# Mutating a nanobody against tubulin-specific chaperone A

The target was tubulin-specific chaperone A from Saccharomycetales.

Target sequence: MAPSKLDIKVKALQRLLREKTYYAKELDKQQKHLDSMKAGEGDEYEIKKQSELVAESKRMIPELEKKIETHKMELRKILDEYKGDENTELARRLI

Starting nanobody, numbered sequentially along the chain: QVQLQESGGGLVQAGGSLRLSCAASGNIFRLRNMGWYRQAPGKEREFVAAIIGDDNTDYADSVKGRFTISRDNAKNTVYLQMNSLKPEDTAVYYCASSFGDYWGQGTQVTVSS

All structures and binding changes described here were computed, and none was measured experimentally.

## 1. Positions 33 and 52

The first mutant had threonine in place of Asn33 in CDR1 and proline in place of Ile52 in CDR2. Asn33 had hydrogen-bonded to target Glu19, while Ile52 had rested against target Arg18 and Tyr22.

Binding was predicted to weaken, so the starting design remained the parent sequence. No reliable pose emerged. Threonine may have reached Glu19 poorly, or proline may have distorted CDR2.

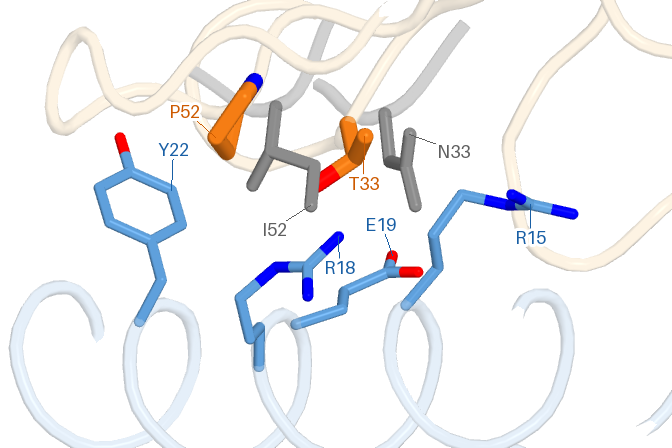
Threonine in place of Asn33 and proline in place of Ile52 near target Arg15, Arg18, Glu19 and Tyr22, with old side chains gray, new ones orange and target residues blue. Only one of the repeated predictions is pictured each time, with dashes for its possible hydrogen bonds; the text follows the consensus of the predictions, so the two can differ.

## 2. Positions 53 and 99

Lysine went in place of Gly53, which had grazed target Tyr22. Leucine went in place of CDR3's Phe99, which had packed against target Met60, Leu64 and Lys67.

This mutant was predicted to bind more weakly. Lys53 formed a salt bridge with target Glu26, but Leu99 no longer packed on Lys67, and the nanobody shifted, giving up several CDR1 contacts while making others. Those losses may have outweighed the gains.

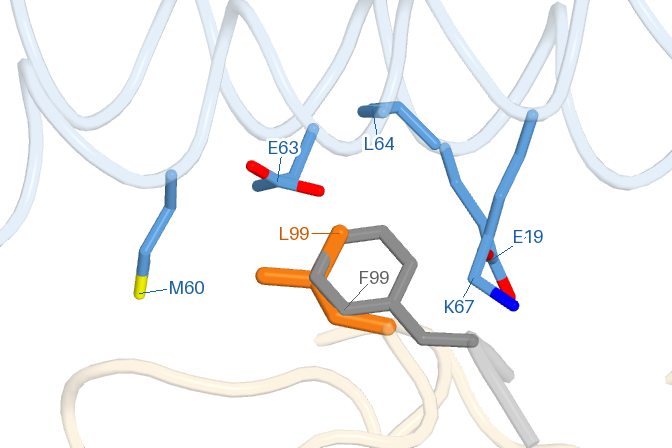
Leucine in place of Phe99, with target Glu19, Met60, Glu63, Leu64 and Lys67.

## 3. Positions 33 and 98

This mutant carried arginine in place of Asn33 and glycine in place of Ser98 in CDR3. Both original residues had hydrogen-bonded to target Glu19.

Predicted binding was about the same, and the parent sequence stayed. In a shifted pose, Arg33 formed a salt bridge with Glu19, perhaps compensating for the lost hydrogen bonds.

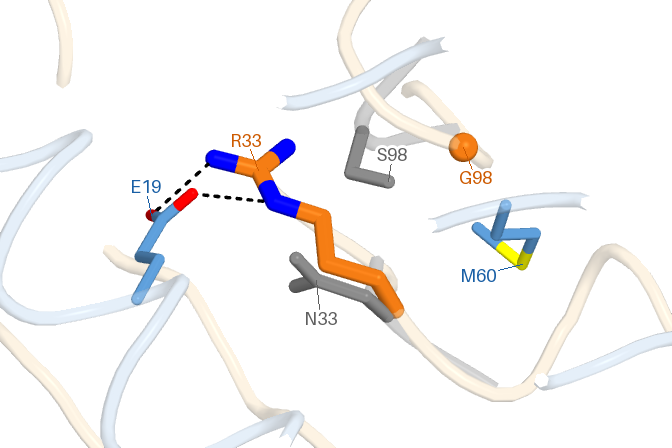
Arginine in place of Asn33 and glycine in place of Ser98 near target Glu19 and Met60, with the old binder laid onto the new pose.

## 4. Positions 32 and 52

Isoleucine was put in place of Arg32, and aspartate in place of Ile52. Arg32 had hydrogen-bonded to target Tyr22 and lain against both it and Tyr23; Ile52 had touched target Arg18 and Tyr22.

The pair left predicted binding essentially unchanged and was not kept. Ile32 packed against target Tyr22 and Glu26, whereas Asp52 found no stable partner. Gains and losses elsewhere seemed to balance.

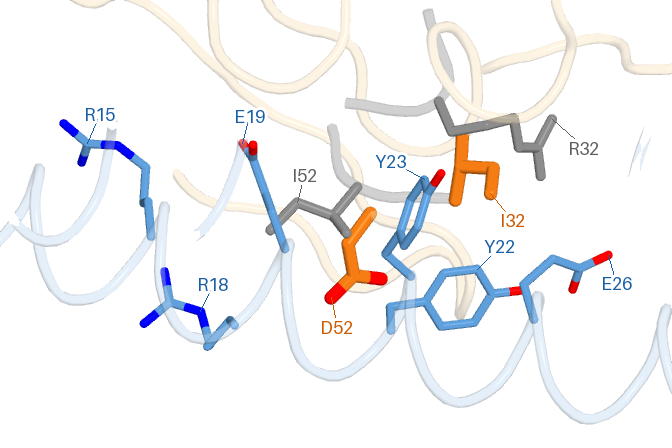
Isoleucine in place of Arg32 and aspartate in place of Ile52, with target Arg15, Arg18, Glu19, Tyr22, Tyr23 and Glu26.

## 5. Positions 29 and 32

CDR1 received leucine in place of both Phe29 and Arg32. Phe29 had packed against target Tyr23, Leu53, Ser57 and Met60, its backbone hydrogen-bonding to Tyr23. Arg32 had lain on the target's Tyr22 and Tyr23.

The mutant was predicted to bind more tightly and became the parent sequence. Leu29 met target Tyr23, Glu26, Ser57 and Met60, and Leu32 kept the packing on both tyrosines. Compact hydrophobic side chains may have fitted this surface better, although neither mutation was tested alone.

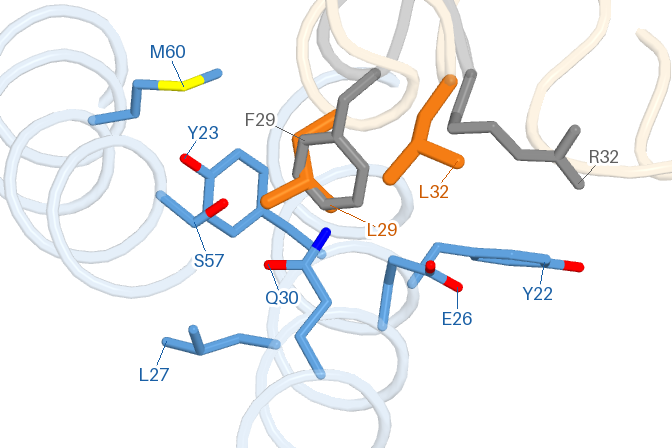
Leucine in place of Phe29 and Arg32 near target Tyr22, Tyr23, Glu26, Leu27, Gln30, Ser57 and Met60, with the old binder laid onto the new pose.

## 6. Positions 27 and 52

Next came lysine in place of Asn27, a hydrogen-bond partner of target Glu56, and arginine in place of Ile52, which now touched target Arg15, Arg18, Glu19 and Tyr22.

Far weaker binding was predicted, with no dependable pose, and both mutations were dropped. Arg52 would have brought positive charge beside the target's arginines, a plausible source of repulsion.

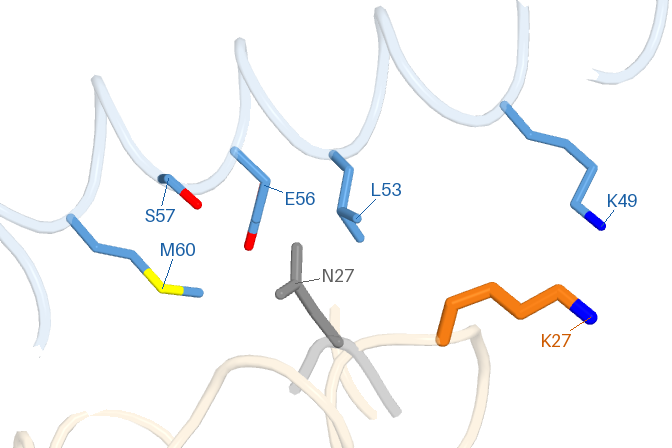
Lysine in place of Asn27, with target Lys49, Leu53, Glu56, Ser57 and Met60.

## 7. Positions 29 and 101

Glutamate was introduced in place of Leu29 and in place of Asp101. Leu29 had sat among target Tyr23, Glu26, Ser57 and Met60, while Asp101 in CDR3 had formed a salt bridge with target Lys67.

This mutant was predicted to bind much more weakly and could not be placed with confidence. The mutation at 101 preserved charge, so the likelier cause was Glu29, an acid on a partly hydrophobic patch beside Glu26.

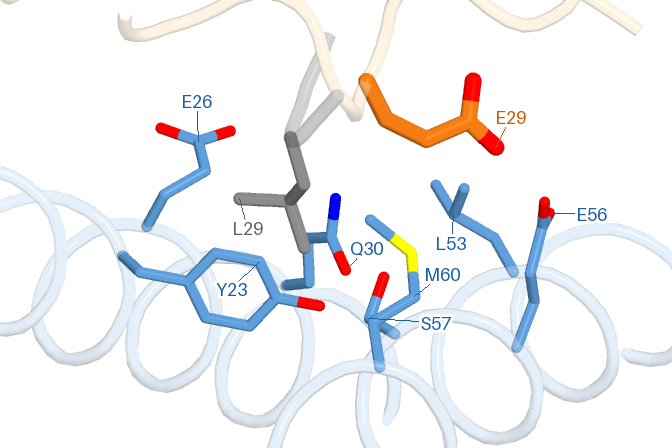
Glutamate in place of Leu29 near target Tyr23, Glu26, Gln30, Leu53, Glu56, Ser57 and Met60, with the mutant laid onto the earlier design's pose.

## 8. Position 98

The only mutation was valine in place of Ser98, which had hydrogen-bonded to target Glu19 and, through its backbone, to target Lys67.

Tighter binding was predicted, and Val98 joined the parent sequence. It only brushed target Leu16 and Lys67, while the nanobody's Asn56 gained contact with target Tyr22. These contacts did not readily explain the gain; the branched side chain may have steadied CDR3.

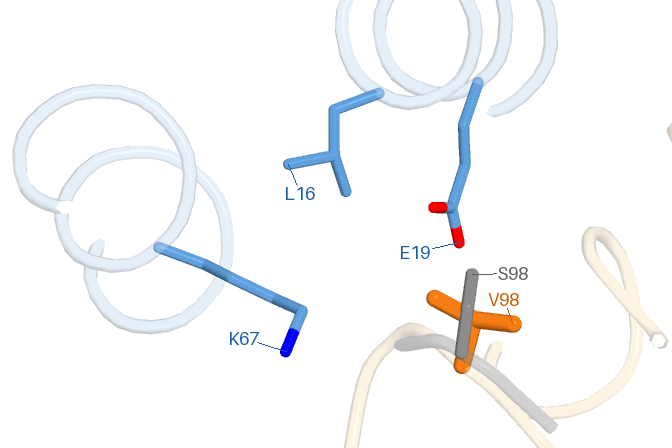
Valine in place of Ser98, with target Leu16, Glu19 and Lys67.

## 9. Positions 32 and 58

This mutant combined glycine in place of Leu32 with glutamate in place of Asp58 in CDR2. Leu32 had packed against target Tyr22, Tyr23 and Glu26; Asp58 had formed salt bridges with target Arg15 and Arg18.

Together they were predicted to tighten binding, and both were carried forward. Gly32 made a backbone hydrogen bond to Tyr23, Glu58 kept the salt bridges, and the nanobody's Leu29 moved onto target Leu53 and Glu56. Glycine may have let CDR1 resettle, or glutamate's longer reach may have suited the arginines.

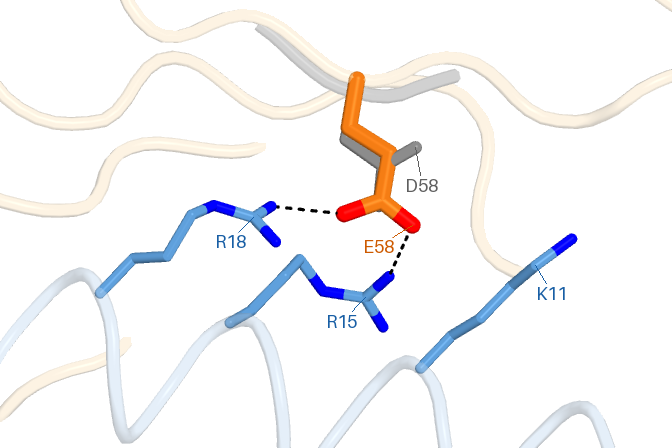
Glutamate in place of Asp58, with target Lys11, Arg15 and Arg18.

## 10. Position 99

Serine was tried in place of Phe99, whose ring lay against target Tyr23, Met60, Glu63 and Leu64.

The mutant was predicted to bind more weakly and was set aside. Ser99 touched only target Lys67. A small polar side chain probably could not cover the largely hydrophobic patch, and a regained salt bridge from the nanobody's Asp101 to Lys67 did not make up for it.

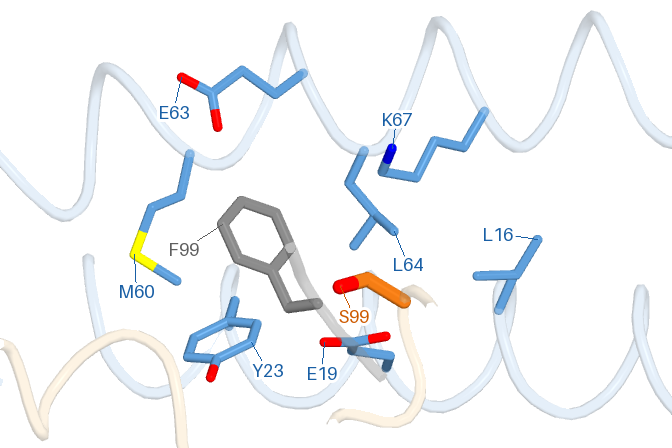
Serine in place of Phe99, with target Leu16, Glu19, Tyr23, Met60, Glu63, Leu64 and Lys67.

## 11. Positions 30 and 33

CDR1 took glutamate in place of Arg30 and phenylalanine in place of Asn33. Arg30 had formed a salt bridge with target Glu56, and Asn33 a hydrogen bond with target Glu19.

Predicted binding fell sharply, and no credible pose was found. Glu30 would have faced a like charge, and phenylalanine's ring could not donate a hydrogen bond, so either could have been responsible.

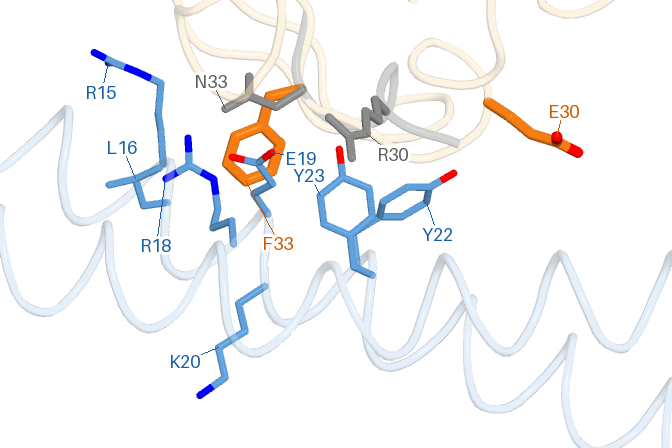
Phenylalanine in place of Asn33 and glutamate in place of Arg30 near target Arg15, Leu16, Arg18, Glu19, Lys20, Tyr22 and Tyr23, with the mutant laid onto the earlier design's pose.

## 12. Positions 33 and 98

Here phenylalanine in place of Asn33, the partner of target Glu19, was paired with glycine in place of Val98, which had lightly touched target Glu19 and Lys67.

The mutant was predicted to bind far more weakly than the parent sequence. Phe33 lay against Glu19 without a hydrogen bond, and Gly98 made no lasting contact. Covering a carboxylate with a nonpolar ring was probably costly, and glycine may also have loosened CDR3.

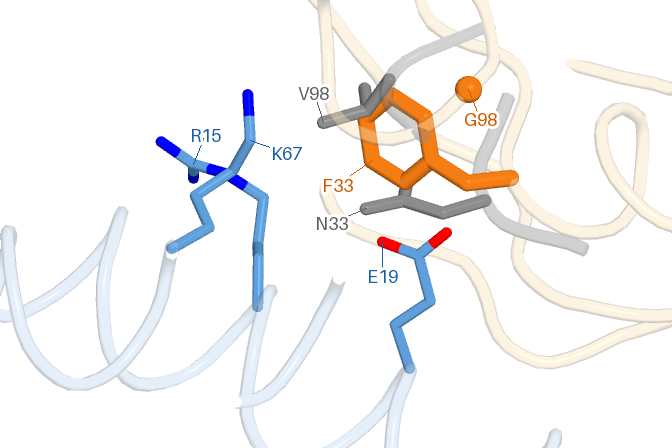
Phenylalanine in place of Asn33 and glycine in place of Val98, with target Arg15, Glu19 and Lys67.

## 13. Positions 33 and 58

Histidine stood in place of Asn33, and tyrosine in place of Glu58. The old residues had engaged target Glu19 and target Arg15 and Arg18, respectively.

Much weaker binding was predicted, and the pose was uncertain. Tyrosine removed the charge that had matched the arginines, while histidine's ring may have been poorly oriented to bond with Glu19.

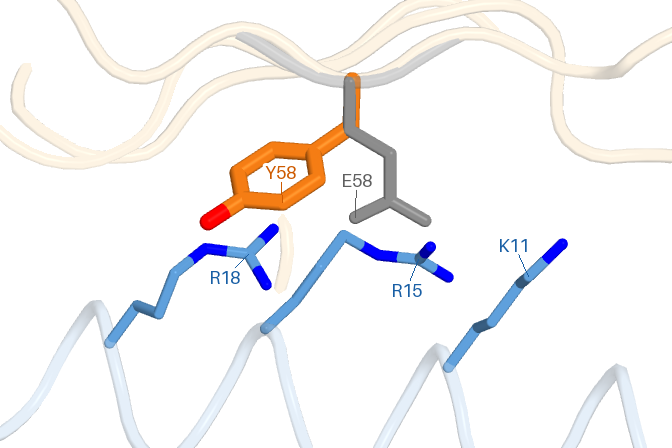
Tyrosine in place of Glu58 near target Lys11, Arg15 and Arg18, with the mutant laid onto the earlier design's pose.

## 14. Position 32

This mutant had proline in place of Gly32, whose backbone had hydrogen-bonded to target Tyr23.

That single mutation was predicted to weaken binding greatly. Pro32 packed against target Tyr22 and Tyr23, but the hydrogen bond was gone. Since arginine, isoleucine and leucine had all been accommodated here, proline's rigid backbone and missing amide hydrogen seemed likelier causes than its size.

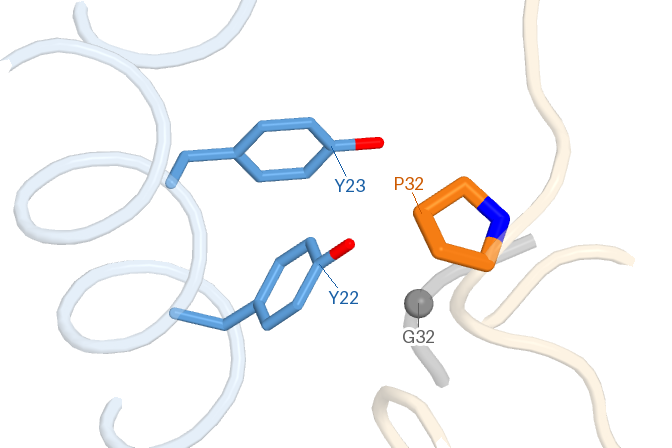
Proline in place of Gly32, with target Tyr22 and Tyr23.

## 15. Positions 50 and 53

CDR2 received histidine in place of Ala50 and aspartate in place of Gly53. These small residues had only skimmed target Arg15 and Tyr22, respectively.

The prediction was for far weaker binding, without a trustworthy pose. Such light contacts explained little, though the larger side chains may have crowded the interface or reshaped the loop.

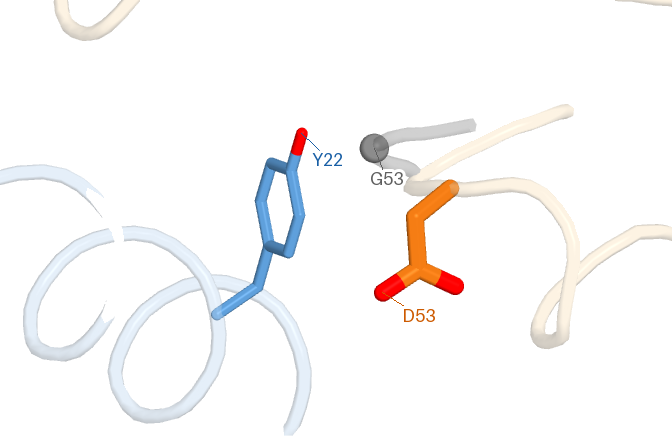
Aspartate in place of Gly53, with target Tyr22.

## 16. Positions 31 and 33

Valine went in place of Leu31, which had been just within reach of target Tyr23, and tryptophan in place of Asn33, the hydrogen-bond donor to target Glu19.

This mutant was predicted to bind much more weakly, and its placement was unresolved. Suspicion fell on Trp33, as every mutant with an aromatic ring there had fared badly, though always alongside another mutation.

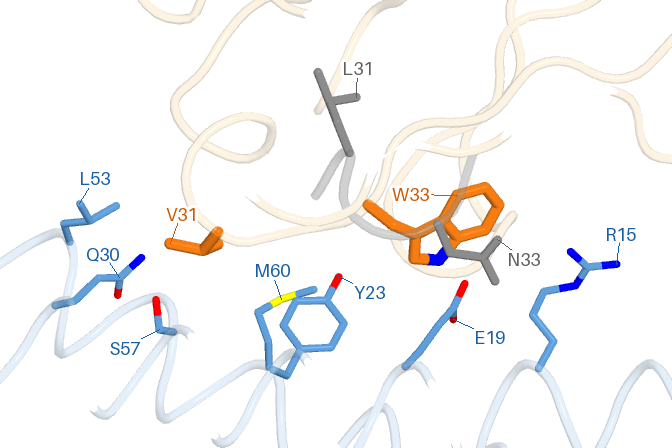
Tryptophan in place of Asn33 and valine in place of Leu31, with target Arg15, Glu19, Tyr23, Gln30, Leu53, Ser57 and Met60.

## 17. Positions 52 and 58

Leucine in place of Ile52 was combined with asparagine in place of Glu58. Ile52 had packed against target Arg15 and Arg18, and Glu58 had formed salt bridges with both.

Binding was predicted to be far weaker, with no convincing pose, so the parent sequence stood. Leucine was a conservative mutation, which made the lost negative charge at 58 the more probable cause.

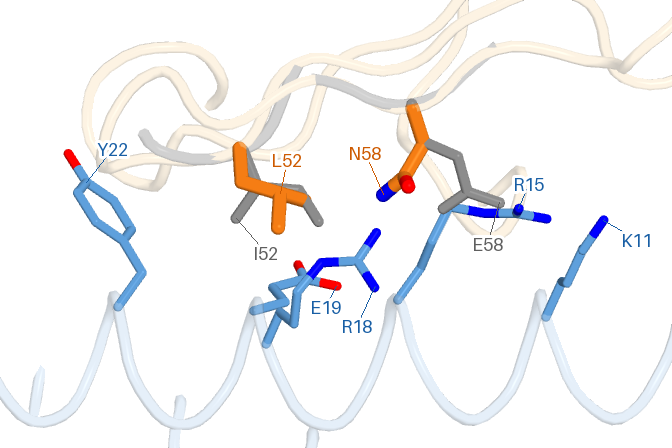
Leucine in place of Ile52 and asparagine in place of Glu58 near target Lys11, Arg15, Arg18, Glu19 and Tyr22, with the mutant laid onto the earlier design's pose.

## What the target wants from a binder

The best design was mutant 9, with leucine in place of Phe29, glycine in place of Arg32, glutamate in place of Asp58 and valine in place of Ser98. It was predicted to bind far more tightly than the starting nanobody, through a confidently modelled interface.

Final sequence: QVQLQESGGGLVQAGGSLRLSCAASGNILRLGNMGWYRQAPGKEREFVAAIIGDDNTEYADSVKGRFTISRDNAKNTVYLQMNSLKPEDTAVYYCASVFGDYWGQGTQVTVSS

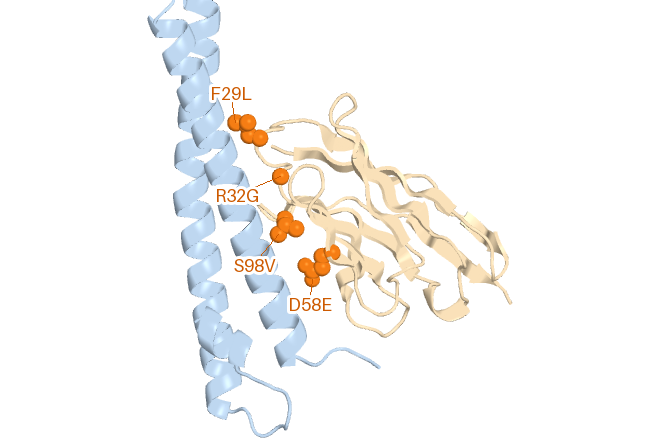
The final complex, with the target pale blue, the nanobody pale orange and side chains that differ from the start shown as orange spheres.

On this helical surface, the predictions favored an acid at nanobody position 58 facing target Arg15 and Arg18, supported by Phe47, Ile52 and Asn56. Target Glu19 suited a hydrogen-bond donor such as Asn33, and target Glu56 was met by Asn27 and Arg30. The preferred hydrophobic residues were leucine at 29, against target Leu53, and phenylalanine at 99, over target Tyr23, Met60 and Leu64. Valine was favored at 98, and glycine served well at 32, where the backbone bonded to target Tyr23.

The predictions argued most directly against proline at 32 and serine at 99. Less certainly, because the mutations came in pairs, they disfavored aromatic rings at 33, neutral residues at 58, acids at 29 or 30, arginine at 52 and larger side chains at 50 and 53.